Stepwise mutation of a minibinder against the DeaD helicase C-terminal domain

The target is the helicase C-terminal domain of DeaD, an ATP-dependent RNA helicase from Mycobacterium tuberculosis. The binder is a 63-residue minibinder. All structures and binding effects described here are computed, not measured, and may be mistaken.

Target sequence: NISQSYIQVARKMDALTRVLEVEPFEAMIVFVRTKQATEEIAEKLRARGFSAAAISGDVPQAQRERTITALRDGDIDILVATDVAARGLDVERISHVLNYDIPHDTESYVHRIGRTGRAGRSGAALIFVSPRELHLLKAIEKATRQTLTEAQLPTVEDVN

Starting binder sequence: GMKVSVEVHDEYITVEIDFIDRRGQKRQRAFFFEKESENPSDARLRAAADKAIATIEADEAAQ

The site comprises the target's P103–D105 loop, the adjoining helical residues T106 and E107, and a helical face running from R132 to A143. In the starting model, the binder's third strand forms backbone hydrogen bonds from A30 to target T106 and from F32 to target H104, while its first two strands reach toward the helical face. Each step mutates the parent, meaning the best design so far, and is compared with it.

Step 1 introduces R29S in the binder's third strand, where the arginine packs against target E107. Of the two designs, the parent is predicted to be the better binder by far, and it is kept. The variant has no reliably modelled binding mode. Serine probably lacks both the reach and the positive charge that suit the acidic patch formed by target D105 and E107.

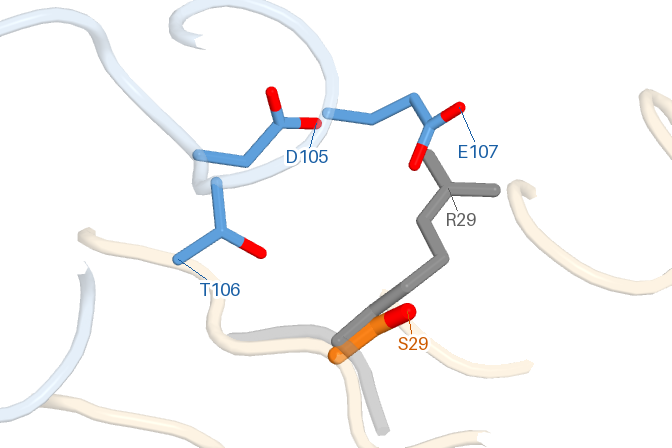
R29S near target D105, T106 and E107, with the variant laid onto the parent's pose and the old side chain gray, the new one orange and target residues blue. Throughout, dashed lines are the polar contacts of just the one model drawn; the text counts only contacts that most of the models share.

Step 2 combines E11S and Y12D. Binder E11, in a loop, packs against target R132 and forms a salt bridge with it; Y12, in the second strand, hydrogen-bonds to target E133 and contacts E133 and L136. In predicted binding, the advantage goes to the variant, which becomes the parent. S11 hydrogen-bonds to the backbone of R132, as does the neighboring binder D10, and D12 rests against target H135 with a hydrogen bond. Binder F32 also trades contact with target I140 for I102. Shorter polar side chains may let this turn sit closer to the helix, although the two contributions cannot be separated.

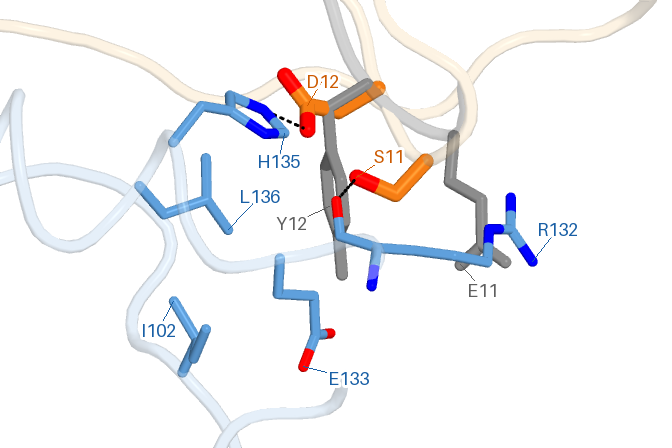
E11S and Y12D with target I102, R132, E133, H135 and L136.

Step 3 makes F32H in the third strand. The phenylalanine pairs its backbone with target H104 and lies against I102, H104, D105, L136 and A139. With this mutation, binding is expected to weaken sharply, so the parent stays. No dependable complex emerges for the variant. This particular parent may rely on the nonpolar contact that the larger ring supplies.

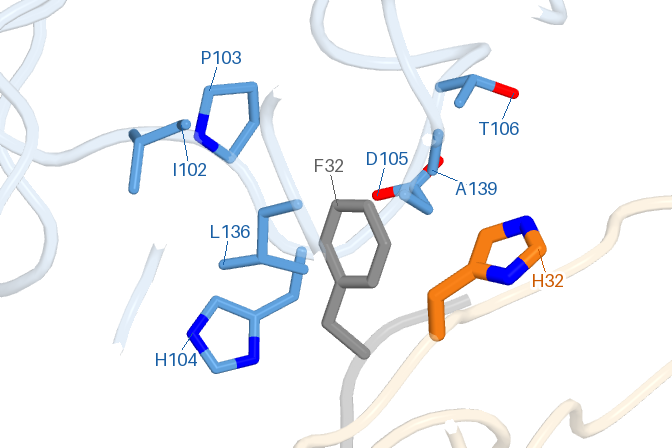
F32H with target I102, P103, H104, D105, T106, L136 and A139.

Step 4 tests Q28Y, also in the third strand, where glutamine contacts only target K142. Predicted affinity goes up, and the mutation is carried forward. Y28 spreads across target A139, K142 and A143, while salt bridges from binder E16 to K142 and from binder R29 to target E107 are lost. The small alanines and the aliphatic stem of the lysine plausibly form a shelf for an aromatic ring, and covering it appears to outweigh those ion pairs.

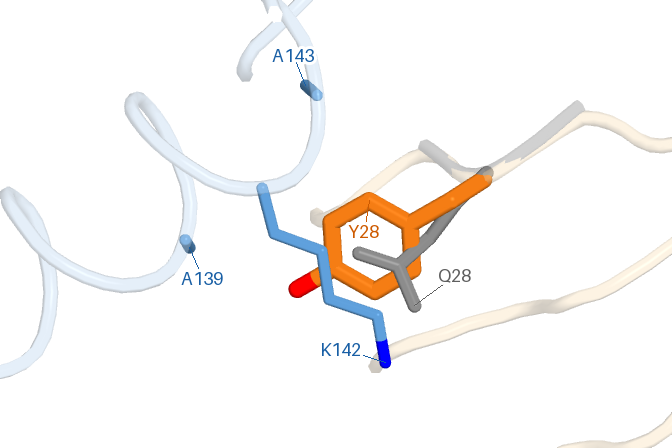
Q28Y with target A139, K142 and A143.

Step 5 places T14Y in the second strand, where threonine only grazes target H135 and L136. Under this mutation, modelled binding is worse, and the parent is retained. Y14 packs against H135, L136 and A139, so the added contact does not account for the decline. The ring may crowd a space better suited to a small residue.

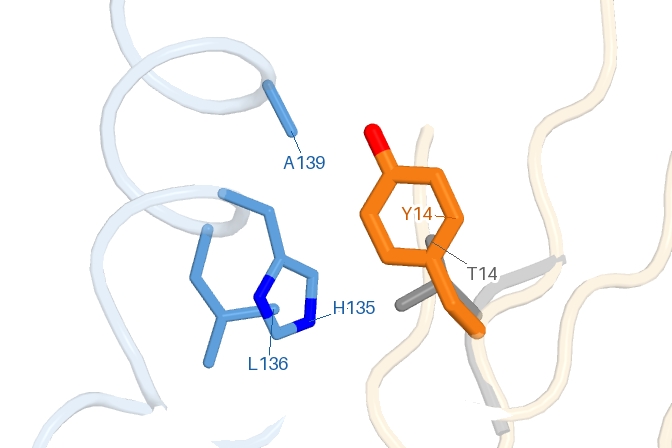
T14Y with target H135, L136 and A139.

Step 6 introduces E34V in the loop after the third strand, where the glutamate forms a salt bridge with target R33. Between parent and variant, the prediction strongly favors the parent, which stays. The variant cannot be placed on the target with confidence. Valine removes the charge, but its branching next to the backbone may also suit this loop poorly.

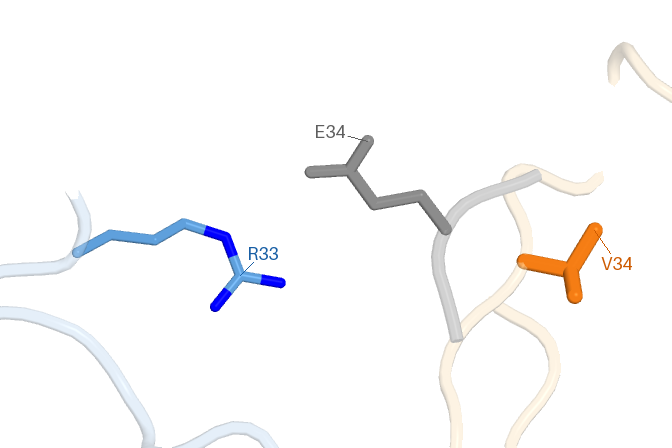
E34V near target R33, with the variant laid onto the parent's pose.

Step 7 pairs H9I with D12H. Binder H9, in the first strand, lies against target H135, and D12 hydrogen-bonds to the same residue. The computed comparison is essentially a tie, and the parent is unchanged. I9 keeps the packing on H135 and adds a hydrogen bond involving the backbone, H12 contacts target L136 instead, and binder F32 regains target I140. These gains may offset the lost D12 hydrogen bond, but neither mutation is tested alone.

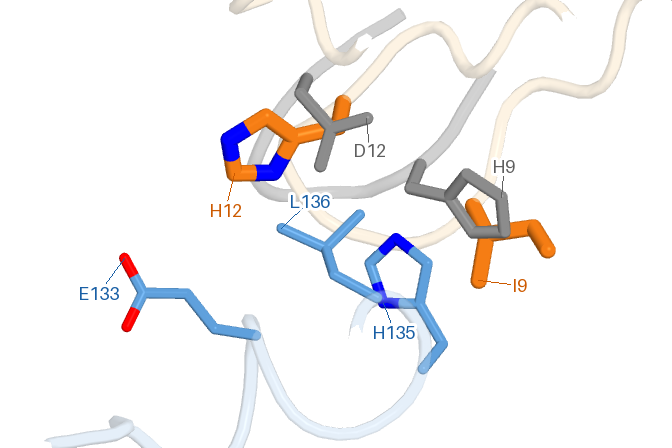
H9I and D12H with target E133, H135 and L136.

Step 8 makes Y28E, replacing the ring that covers target A139, K142 and A143. With glutamate here, binding is expected to weaken, and tyrosine is kept. E28 contacts only K142, and the salt bridge between binder E16 and K142 returns. A charge complementary to the lysine seems a poor substitute for covering the two alanines.

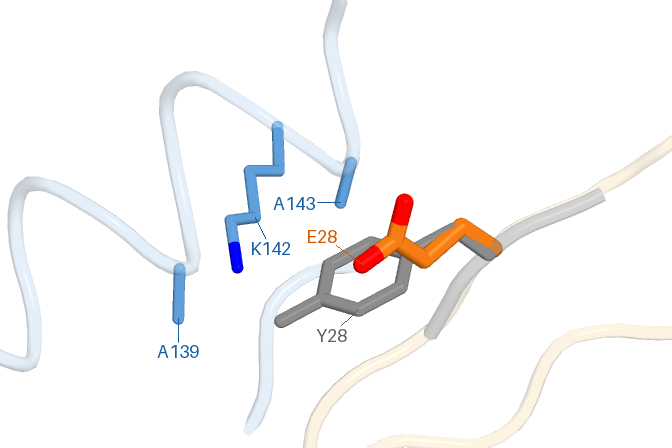
Y28E with target A139, K142 and A143.

Step 9 combines Y28R with L45I. Y28 occupies the same shelf, while L45, in the binder's helix, has no persistent target contact. Predicted affinity goes down, and neither mutation is adopted. R28 contacts target K142 and A143 but misses A139, and it brings a positive charge close to the lysine. The E16 salt bridge again returns, and I45 stays clear of the interface. Repulsion and reduced coverage are plausible causes, though an effect of L45I is not excluded.

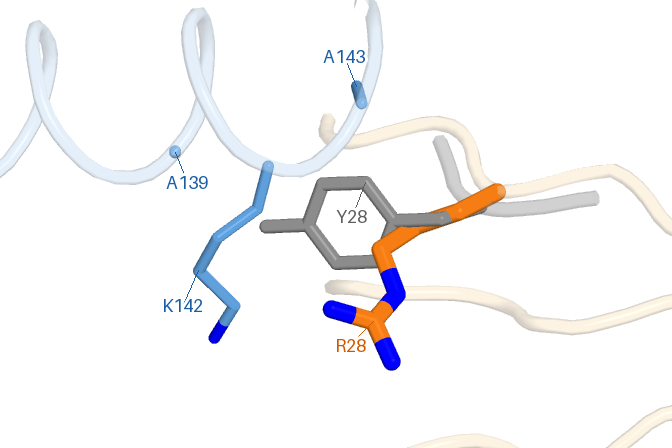
Y28R with target A139, K142 and A143.

Step 10 applies F32H to the current parent, in which F32 pairs with the backbone of target H104 and contacts H104, D105, L136 and A139. Under this mutation, modelled binding is better, and the variant becomes the parent. H32 keeps the backbone pairing, gains a further hydrogen bond to H104 and packs against H104 and L136; binder D12 also settles against target H135. The parent differs from that of step 3 only by Q28Y. Tyrosine may therefore supply enough nonpolar anchoring for position 32 to exchange some packing for a polar interaction.

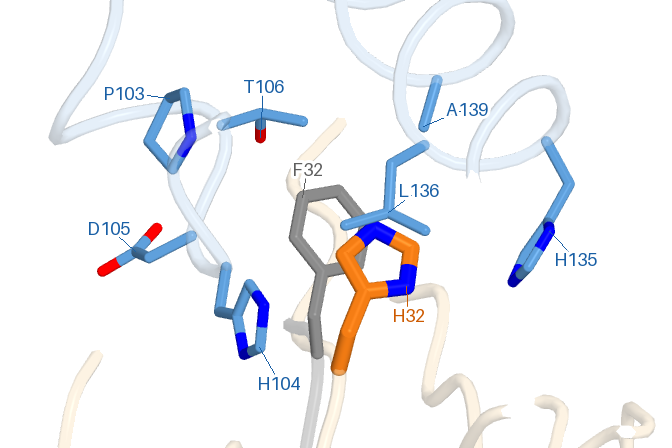
F32H with target P103, H104, D105, T106, H135, L136 and A139.

Step 11 tests E34W. In this parent, the loop glutamate makes no lasting contact with the target. Neither design is predicted to be the better binder, so E34 stays. W34 lies against target R33 and H104, apparently with little net benefit. The R33 salt bridge thus looks dispensable in this background, which suggests that the valine result reflects its shape or the earlier parent.

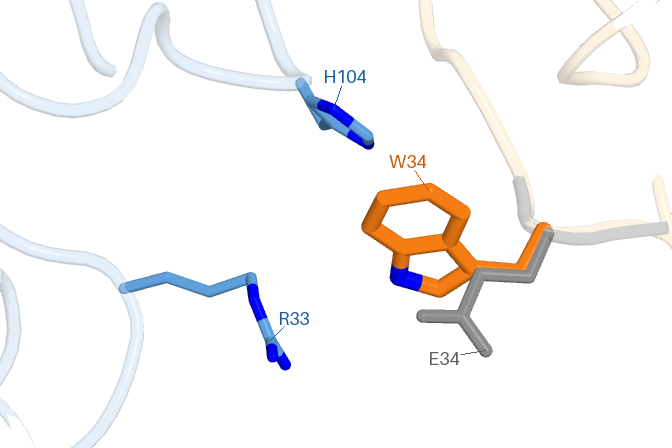
E34W with target R33 and H104.

Step 12 combines S11D and A30T. Binder S11 contacts target R132 and hydrogen-bonds to its backbone, while A30 makes the third strand's backbone hydrogen bonds to target T106. In computed binding, the parent holds a large advantage and is retained. No trustworthy arrangement is found for the variant. Threonine could crowd the close approach to T106, or aspartate could disturb the already acidic turn; the paired change does not distinguish these possibilities.

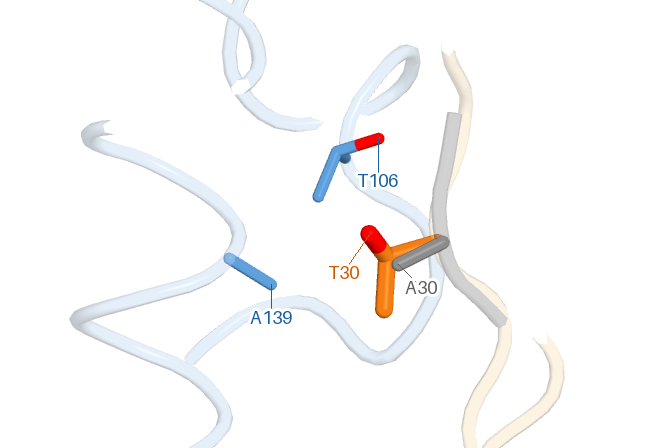
A30T near target T106 and A139, with the variant laid onto the parent's pose.

Step 13 introduces H32E, replacing the histidine that hydrogen-bonds to target H104 and packs against H104 and L136. With this substitution, binding is expected to weaken greatly, and histidine remains. The variant's position on the target is unresolved. Glutamate lacks the flat ring shared by phenylalanine and histidine, and it would probably put a negative charge between nonpolar L136 and acidic D105.

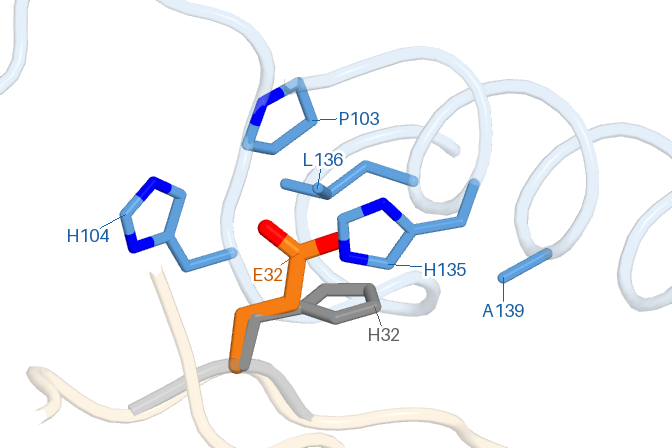
H32E near target P103, H104, H135, L136 and A139, with the variant laid onto the parent's pose.

Step 14 makes Y28R alone, again removing the ring from target A139, K142 and A143. Predicted affinity falls steeply, and the parent is kept. There is no reliable complex to inspect, but arginine is unfavorable here even without L45I. The larger drop than in step 9 would fit a design that depends more on Y28 once position 32 is histidine.

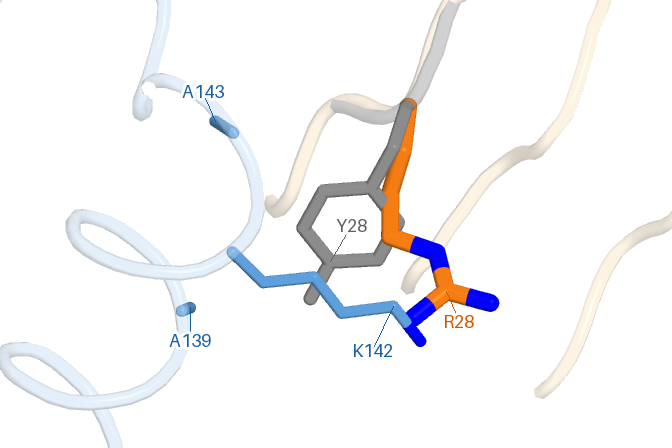
Y28R near target A139, K142 and A143, with the variant laid onto the parent's pose.

Step 15 pairs R27H with R29E in the third strand. Binder R27 forms a salt bridge with target E107, while R29 forms one with D105 and packs against E107. Under these mutations, modelled binding is far worse, and both arginines stay. The variant yields no well-defined complex. Together, the changes remove positive charge and present a carboxylate to an acidic patch, a likely source of repulsion.

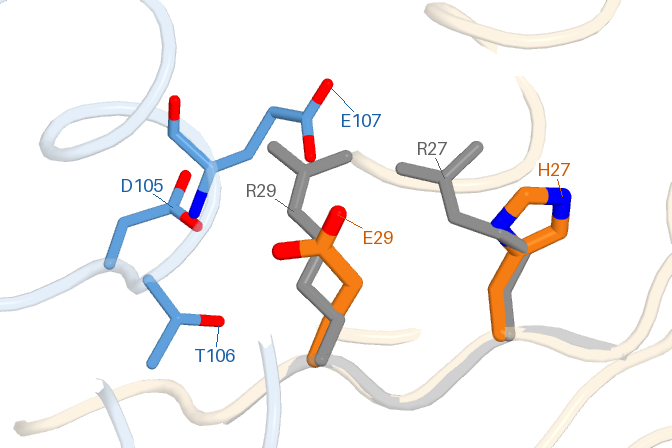
R27H and R29E near target D105, T106 and E107, with the variant laid onto the parent's pose.

Step 16 introduces Y28P at the residue covering target A139, K142 and A143. Of the two designs, the parent is predicted to bind much better, and it stands. P28 touches only K142, and binder H32 loses its additional hydrogen bond to target H104. Proline leaves the alanines uncovered and, with its constrained backbone and missing amide hydrogen, may distort the strand farther along.

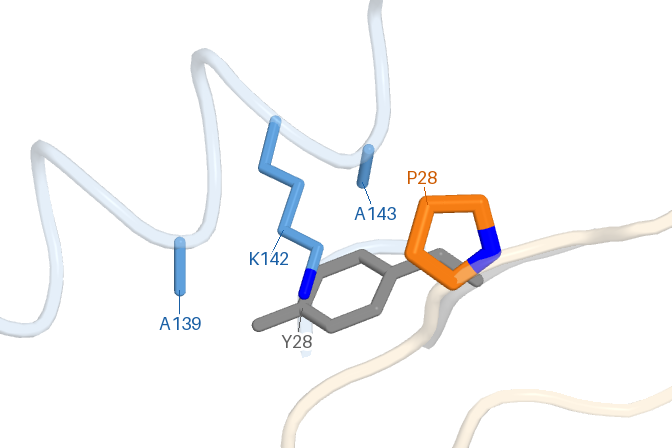
Y28P with target A139, K142 and A143.

The best design overall is the step 10 variant, which carries E11S, Y12D, Q28Y and F32H. It is predicted to bind far better than the starting design, and its interface is modelled with confidence.

Final binder sequence: GMKVSVEVHDSDITVEIDFIDRRGQKRYRAFHFEKESENPSDARLRAAADKAIATIEADEAAQ

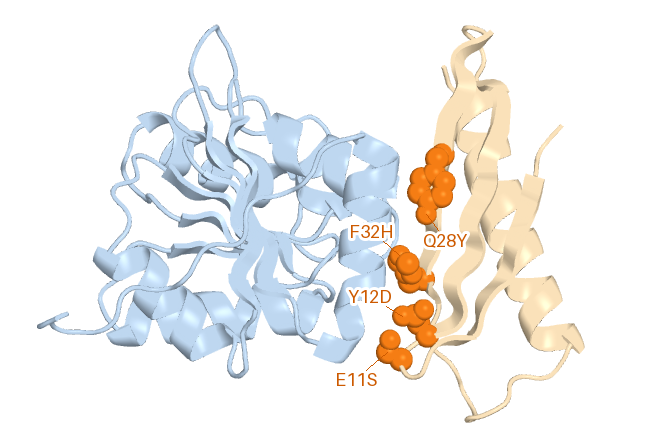
The whole final complex, with the target pale blue, the binder pale orange and side chains that differ from the start shown as orange spheres.

The predictions favor a binder whose third strand carries the interface, pairing its backbone with target T106 and H104 through positions 30 and 32. Position 28 is best served by an aromatic ring such as tyrosine over target A139, K142 and A143. Position 32 suits a ring against H104 and L136, with histidine preferred to phenylalanine only when Y28 is present. Arginines at 27 and 29 complement target E107 and D105. At the other end of the site, short polar S11 and D12 are favored as a pair against target R132 and H135, and position 9 accepts histidine or, alongside D12H, isoleucine.

The predictions disfavor charged residues or proline at 28, glutamate at 32, serine at 29, tyrosine at 14 and valine at 34, as well as the combinations S11D with A30T and R27H with R29E. Added contact alone does not ensure better predicted binding, and a mutation's value can reverse when another part of the interface changes.